An isoleucine in a target loop, flanked by a glutamine and a glutamate, sits against both CDR1 and CDR2 of the starting nanobody (VHH). The target is a DUF3768 domain-containing protein from Hyphomicrobiales, possibly just one domain of it. All structures and binding effects here are computed predictions, not measurements.

Target sequence: MKHENTKVIKLNDAFRTSMVGGSYVLTSGIAALSPADLGAVMHKVRTFDAFTEDDDTEGEHECGSFEHNGVQIVWKIDYYDRQIEWHADPEDPETSRVLTIMLASEY

Starting nanobody: QVQLVESGGGLVQAGGSLRLSCAASGSISFIIRMGWYRQAPGKQRELVAAILVDGRLVYADSVKGRFTLSRDNAKNTVYLQMNSLKPEDTAVYYCNVLALGNYWGQGTQVTVSS

Computed backbone of the complex, before any changes:
């Protein structure tokens, strides 16, 4: 079985691991964490490699989840046009990626 | 459930000013885009001004230099200062918030008389 949509996977992984080339959104539950917990959560998002079909149903590395201090954390990449008005093609170089990090209870 | 509370519309003479406000409340934990659209009778709803998650401000060409969008950082509230109003600005103005969902206010009428 070949890697499906390899270009999208590379774009998503590069964006998530580098934290460059898009926008990052912390929900209120994540923003309320202590600086140490926030740093640890961000590190786990950047280093995440535990993709499952339940979380990453399209196989494009656009969503994942993990536990931190007994709390389930979800992260998700969404694709928008440059003005964040319409959904956009993840392979379009003009696409604005938005990575949202949230508590599972906020999803 | 997100609720949007709009205010500030009304009737004004050409050349005048109005200030619209929109406060977002309810189960909002984050906002990706927040701002204003407008719709005149028989026309499509169009973007007027928005603030994006990365801090960029977007304005329709027809309102640049006349309208100013601003945000209360302590609240999920945006303001649209509309100066030098023209009859062609007459429309229903809708507050819009993009978060997990895409939410709309009920609209507030702005009427600019000549």
């Amino acid at each position: 079985m070949k890697h499906e949509n390899t270009k999208v996977i590379k774009l998503n992984d590069a964006f998530r691991t580098s934290m460059v080339g898009g926008s990052y959104v912390l929900t209120s539950g994540i923003a309320a964490l202590s600086p140490a917990d926030l740093g640890a959560v961000m590190h786990k998002v950047r280093t995440f490699d535990a993709f499952t079909e339940d979380d990453d149903t399209e196989g494009e590395h656009e969503c994942g989840s993990f536990e931190h201090n007994g709390v389930q954390i979800v992260w998700k990449i969404d694709y928008y046009d440059r003005q964040i008005e319409w959904h956009a093609d993840p392979e379009d170089p003009e696409t604005s990626r938005v990575l949202t990090i949230m508590l599972a209870s906020e999803y | 459930q997100v609720q949007l509370v709009e205010s500030g519309g009304g009737l004004v003479q050409a050349g005048g000013s109005l200030r619209l406000s929109c406060a977002a409340s309810g189960s909002i934990s984050f906002i990706i885009r927040m701002g204003w659209y407008r719709q005149a009778p028989g026309k499509q709803r169009e973007l007027v001004a928005a603030i994006l998650v990365d801090g960029r401000l977007v304005y329709a060409d027809s309102v640049k230099g006349r309208f100013t969008l601003s945000r209360d950082n302590a609240k999920n509230t945006v303001y649209l200062q509309m100066n030098s109003l023209k009859p062609e600005d007459t429309a229903v103005y809708y507050c819009n918030v993009l978060a997990l969902g895409n939410y709309w206010g009920q609209g507030t009428q702005v009427t600019v008389s000549s």

Numbering is sequential along each chain, not an antibody scheme. Edits are always to the binder, and each variant is compared with the reference, the best design so far.

## Variant 1

R56→E + V58→H alters CDR2, where R56 hydrogen-bonds to the backbone of target R82 and V58 rests on target Q83. The variant comes out behind in the prediction, with no reliable pose. Glutamate removes the charge repulsion with R82, but its side chain probably cannot donate the hydrogen bond.

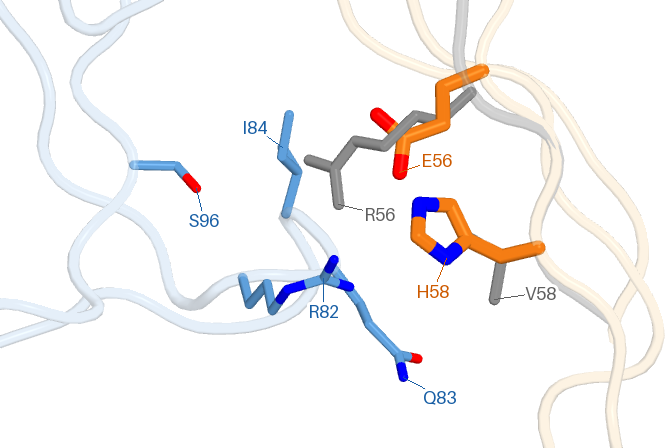
R56→E + V58→H overlaid on the reference pose near target R82, Q83 and I84, with old side chains gray, new ones orange and target residues blue. Here and below, any dashes link polar atoms that lie close in one sampled model; the text follows the consensus of the predictions, so the two can differ.

## Variant 2

S29→G + R56→L replaces the same arginine and a CDR1 serine, which touches target T27 and S28 and bonds backbone to backbone with S28. In the prediction it comes out behind, its placement uncertain. Glycine may loosen CDR1, and leucine has no side-chain donor.

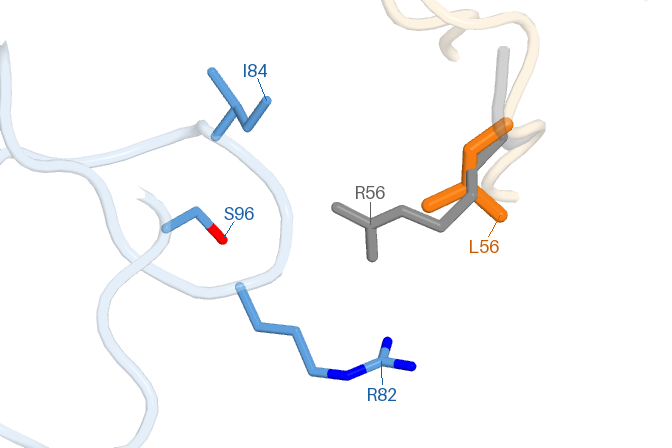
R56→L overlaid on the reference pose near target R82, I84 and S96.

## Variant 3

R33→E reverses the charge of a CDR1 residue that lies against target I84 and hydrogen-bonds to its backbone. This edit comes out behind in the prediction and yields no dependable complex. It probably loses the bond and puts a negative charge near target E85.

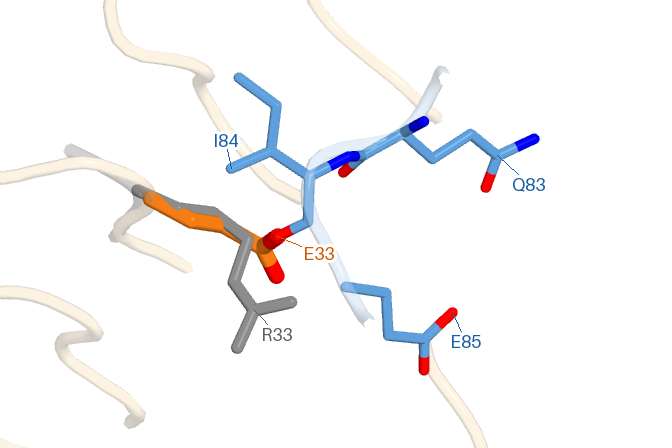
R33→E overlaid on the reference pose near target Q83, I84 and E85.

## Variant 4

D54→G + R56→G strips two CDR2 side chains: D54 grazes target S23, and R56 bonds to target R82. The pair comes out behind in the prediction, without a settled pose. Either the missing arginine or a floppier loop could be responsible.

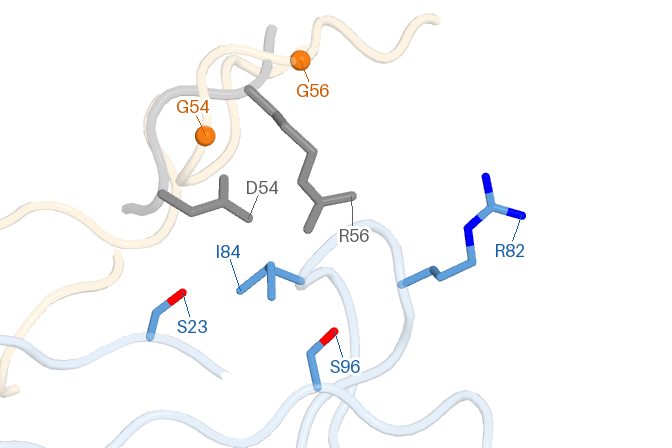
D54→G + R56→G with target S23, R82, I84 and S96.

## Variant 5

F30→L + R56→Q changes the CDR1 ring lying on target V25, T27 and T100, along with the arginine at target R82. The design comes out behind in the prediction and is not placed reliably. Leucine may cover that patch less fully, while glutamine may be too short for the backbone bond.

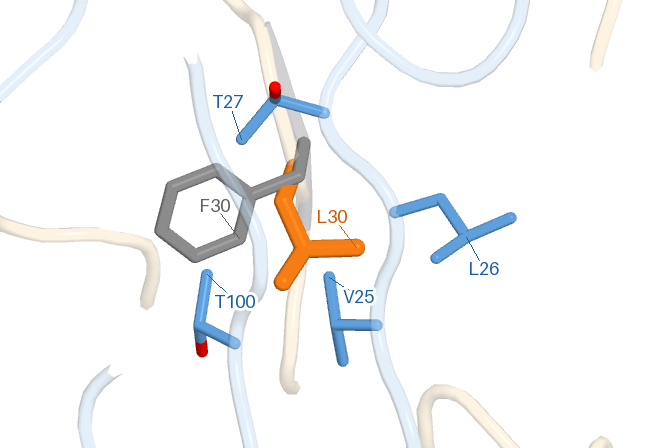
F30→L overlaid on the reference pose near target V25, T27 and T100.

## Variant 6

I32→M + V58→F replaces the side chains touching target V98 and Q83, respectively. With both edits, the binder comes out behind in the prediction and its pose is doubtful. Both positions stay hydrophobic, so shape may be the problem at one or both.

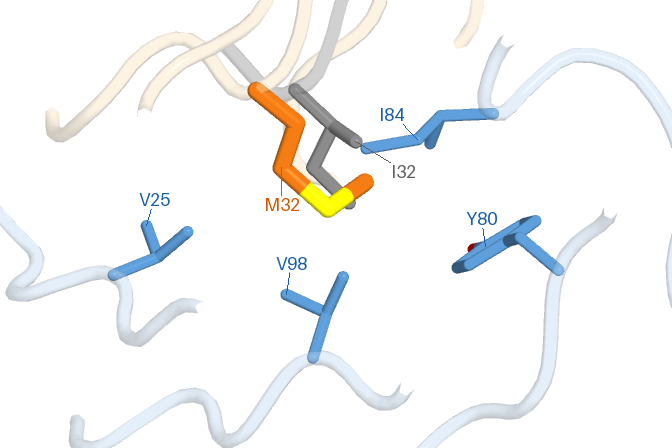
I32→M with target V25, Y80, I84 and V98.

## Variant 7

S29→M + R56→A enlarges the residue beside target T27 and S28 and trims the one bonded to target R82. The result comes out behind in the prediction, with no clear binding mode. Methionine may crowd the start of the target helix, and alanine cannot replace arginine's bond.

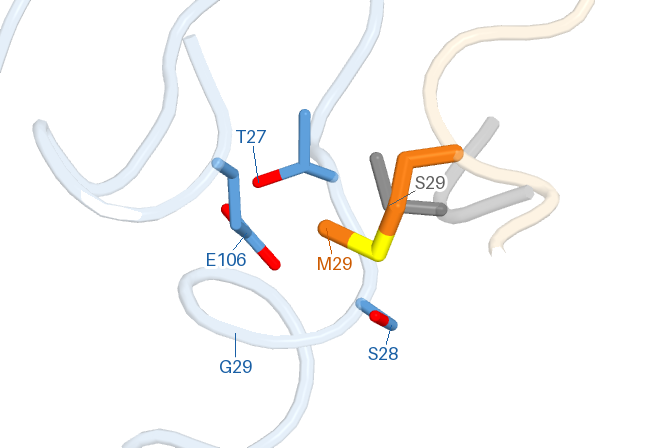
S29→M overlaid on the reference pose near target T27, S28 and E106.

## Variant 8

V58→L + G101→T lengthens the side chain on target Q83 and replaces a CDR3 glycine with no steady target contact. This variant comes out ahead in the prediction and becomes the reference, so both edits carry forward.

L58 still rests on Q83, T101 makes no lasting contact, and binder S29 now reaches target E106. Leucine may fit better, or threonine may steady CDR3; the contacts do not settle which.

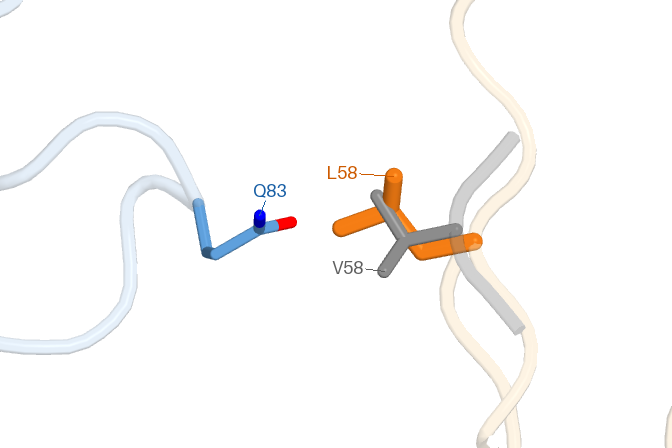
V58→L with target Q83.

## Variant 9

R33→D + L58→I changes the arginine, which now lies against target E85, and the leucine on target Q83. The pair comes out far behind in the prediction, lacking a trustworthy pose. Aspartate probably repels E85, as suspected for glutamate, and isoleucine's own effect cannot be separated.

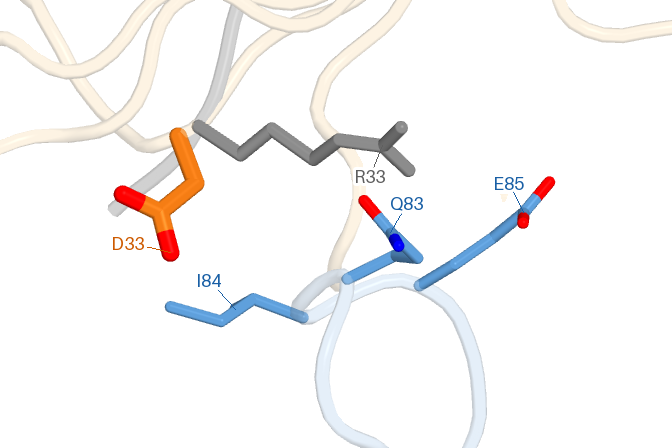
R33→D overlaid on the reference pose near target Q83, I84 and E85.

## Variant 10

S29→G + D54→S removes the serine that bonds to target S28 and touches target E106, and shortens the residue brushing target S23. In the prediction the design comes out far behind, with uncertain placement. Glycine keeps the bonding backbone atoms but may hold them less firmly, and D54 could matter for loop shape.

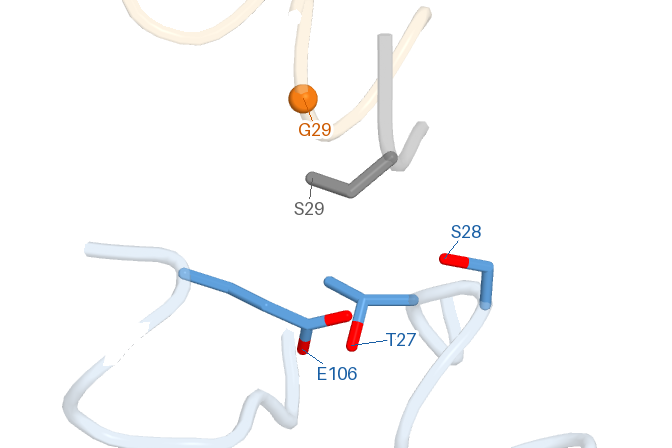
S29→G overlaid on the reference pose near target T27, S28 and E106.

## Variant 11

R33→K + L98→Y swaps the arginine against target E85 and the CDR3 leucine against target Y80. It comes out far behind in the prediction, and no reliable complex emerges. Lysine keeps the charge but lacks arginine's flat, multi-donor tip, while tyrosine may be too bulky beside Y80.

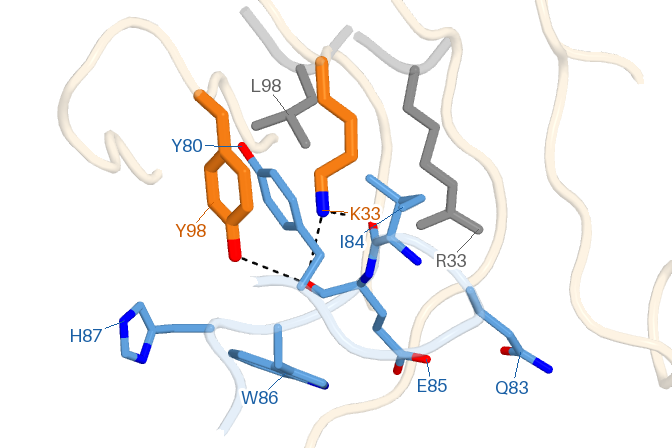
R33→K + L98→Y with target Y80 and the stretch from Q83 to H87.

## Variant 12

R56→I + L58→Y replaces the CDR2 residues that bond to target R82 and rest on target Q83. The combination comes out far behind in the prediction, its pose unresolved. Isoleucine cannot supply the side-chain bond, and a ring at 58 may fit poorly, as in variant 6.

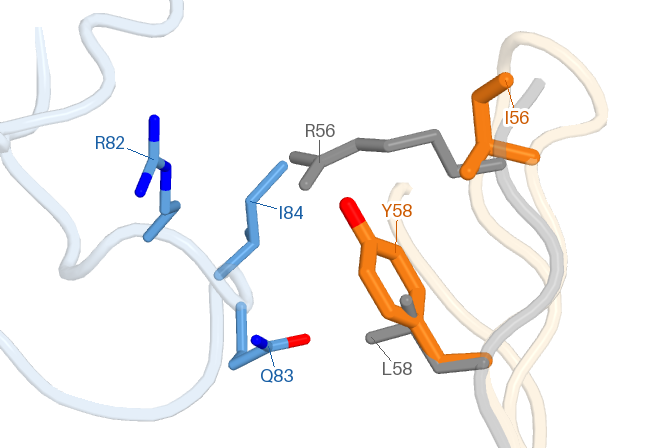
R56→I + L58→Y overlaid on the reference pose near target R82, Q83 and I84.

## Variant 13

S29→E puts an acid in place of the serine that meets target S28 and E106. On its own, the edit comes out far behind in the prediction and leaves no dependable pose. Repulsion from E106 is plausible, as is crowding by the longer side chain.

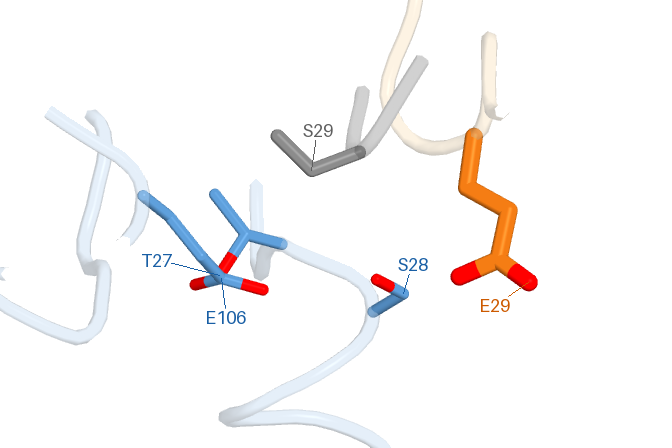
S29→E overlaid on the reference pose near target T27, S28 and E106.

## Variant 14

L98→F exchanges the leucine on target Y80 for an aromatic residue. The variant comes out far behind in the prediction, with no convincing placement. Taken with tyrosine in variant 11, this suggests the space suits a branched aliphatic side chain better than a rigid ring.

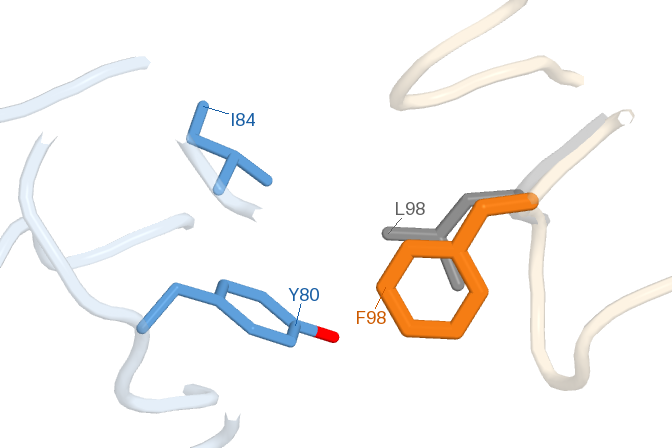
L98→F with target Y80 and I84.

## Variant 15

N102→H changes a CDR3 asparagine that has no steady contact with the target. This edit comes out far ahead in the prediction and is kept in the new reference.

H102 hydrogen-bonds to the backbone of target E85 and lies against target W86. Elsewhere, binder R33 gains a salt bridge with E85 and a bond to the backbone of target Q83, and binder S29 touches target T27 again. Histidine offers a polar group and a flat face together, which probably anchors this target loop and helps seat the other contacts.

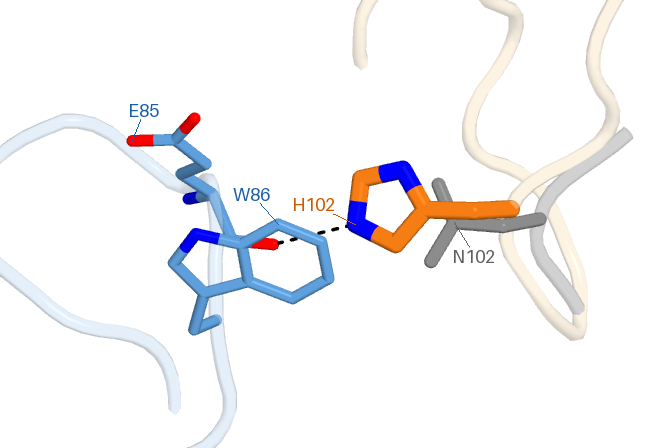
N102→H with target E85 and W86.

## Variant 16

R33→F + L100→D replaces the arginine engaging target Q83 and E85 and a CDR3 leucine touching target Y107. The design comes out far behind in the prediction and has no reliable pose. Phenylalanine can form neither the salt bridge nor the hydrogen bond, and aspartate is probably a poor partner for Y107's ring.

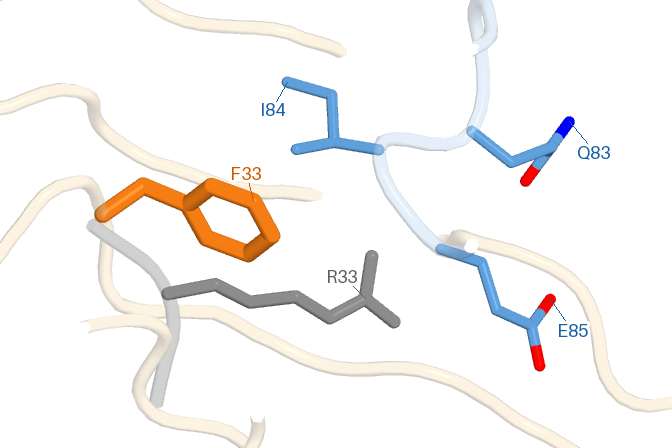
R33→F with target Q83, I84 and E85.

## Variant 17

R56→Q + H102→K changes the arginine bonded to target R82 and the histidine on target E85 and W86. Together they come out far behind in the prediction, with placement in doubt. Lysine might attract E85 but has no ring to lay on W86. R56→Q also appears in variant 5, so lysine need not be the cause.

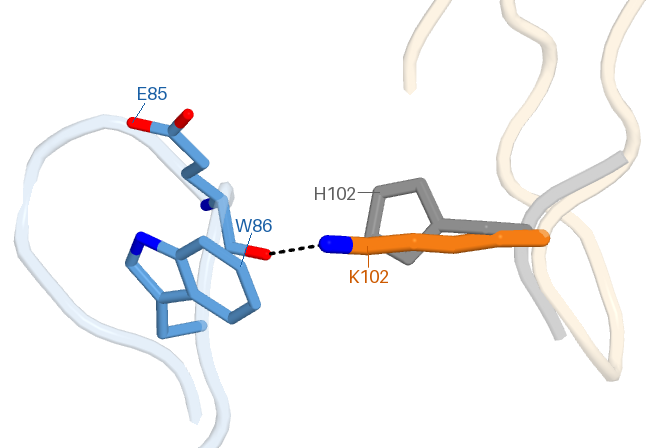
H102→K with target E85 and W86.

## Variant 18

A99→S + L100→F alters neighbors in CDR3: A99 skims target Y80, and L100 touches target Y107. In the prediction this pair comes out ahead, and both edits join the reference.

S99 still only skims Y80, whereas F100 spreads across target M102, E106 and Y107. The broader packing is the likely reason, though neither edit is tested alone.

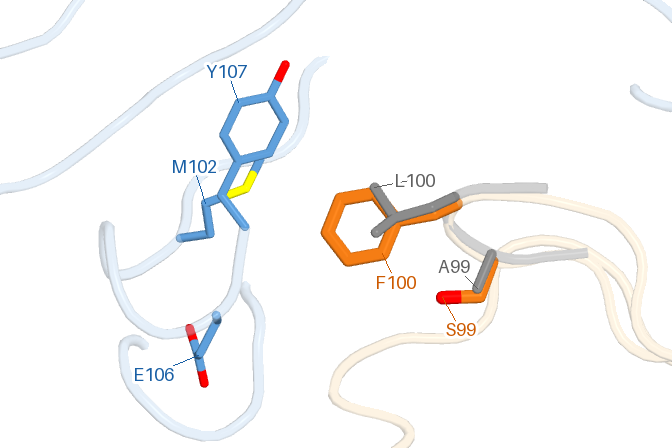
A99→S + L100→F with target M102, E106 and Y107.

## Variant 19

S29→G + R56→H replaces the serine meeting target T27, S28 and E106 and the arginine bonded to target R82. The variant comes out far behind in the prediction, without a credible pose. Histidine may not reach R82's backbone, and glycine may again loosen CDR1.

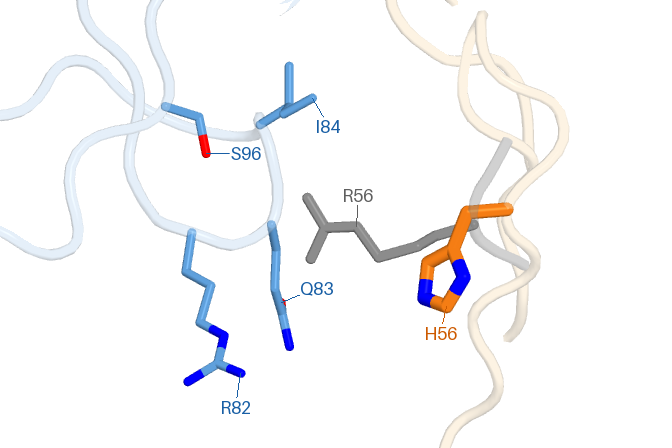
R56→H overlaid on the reference pose near target R82, Q83 and I84.

## The overall best

Variant 18 is the best design, carrying V58→L + A99→S + L100→F + G101→T + N102→H. It comes out far ahead of the start in the prediction, with a confidently modelled interface.

Final nanobody: QVQLVESGGGLVQAGGSLRLSCAASGSISFIIRMGWYRQAPGKQRELVAAILVDGRLLYADSVKGRFTLSRDNAKNTVYLQMNSLKPEDTAVYYCNVLSFTHYWGQGTQVTVSS

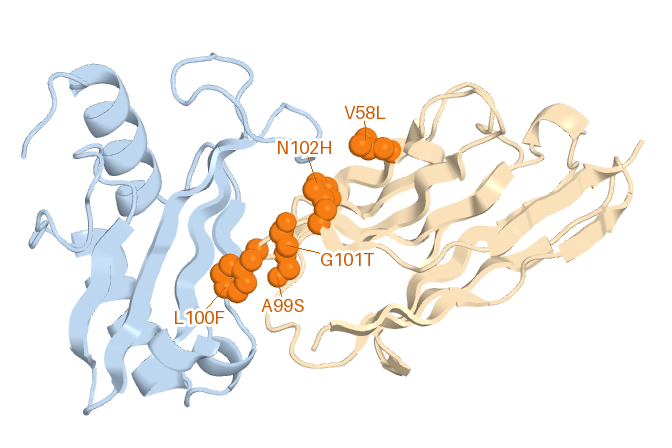
The final complex, with the target pale blue, the binder pale orange and side chains that differ from the start as orange spheres.

## What the target wants

Along the target loop from R82 to W86, the predictions favor side chains that hydrogen-bond to the backbone. Binder H102 is the clearest gain, bonding to E85 while lying on W86. Binder R33 bonds to Q83 and pairs with E85, which framework Y37 also hydrogen-bonds. Binder R56 bonds to R82 despite their like charges; every variant replacing it comes out behind, though always with a second edit.

Around that loop, the predictions favor well-fitted hydrophobic residues. Binder F30 covers target V25, T27 and T100, and binder F100 covers target M102, E106 and Y107. Aliphatic side chains fill the rest: binder I32 and L98 on target Y80 and I84, and binder L52 and L58 on target Q83. A small serine suits binder position 29, beside target S28.

The clearest things to avoid are acids at binder positions 29 and 33, near target glutamates, and an aromatic ring at 98. Glycine at 29 and rings at 58 also fare poorly in the predictions, but are seen only in paired edits.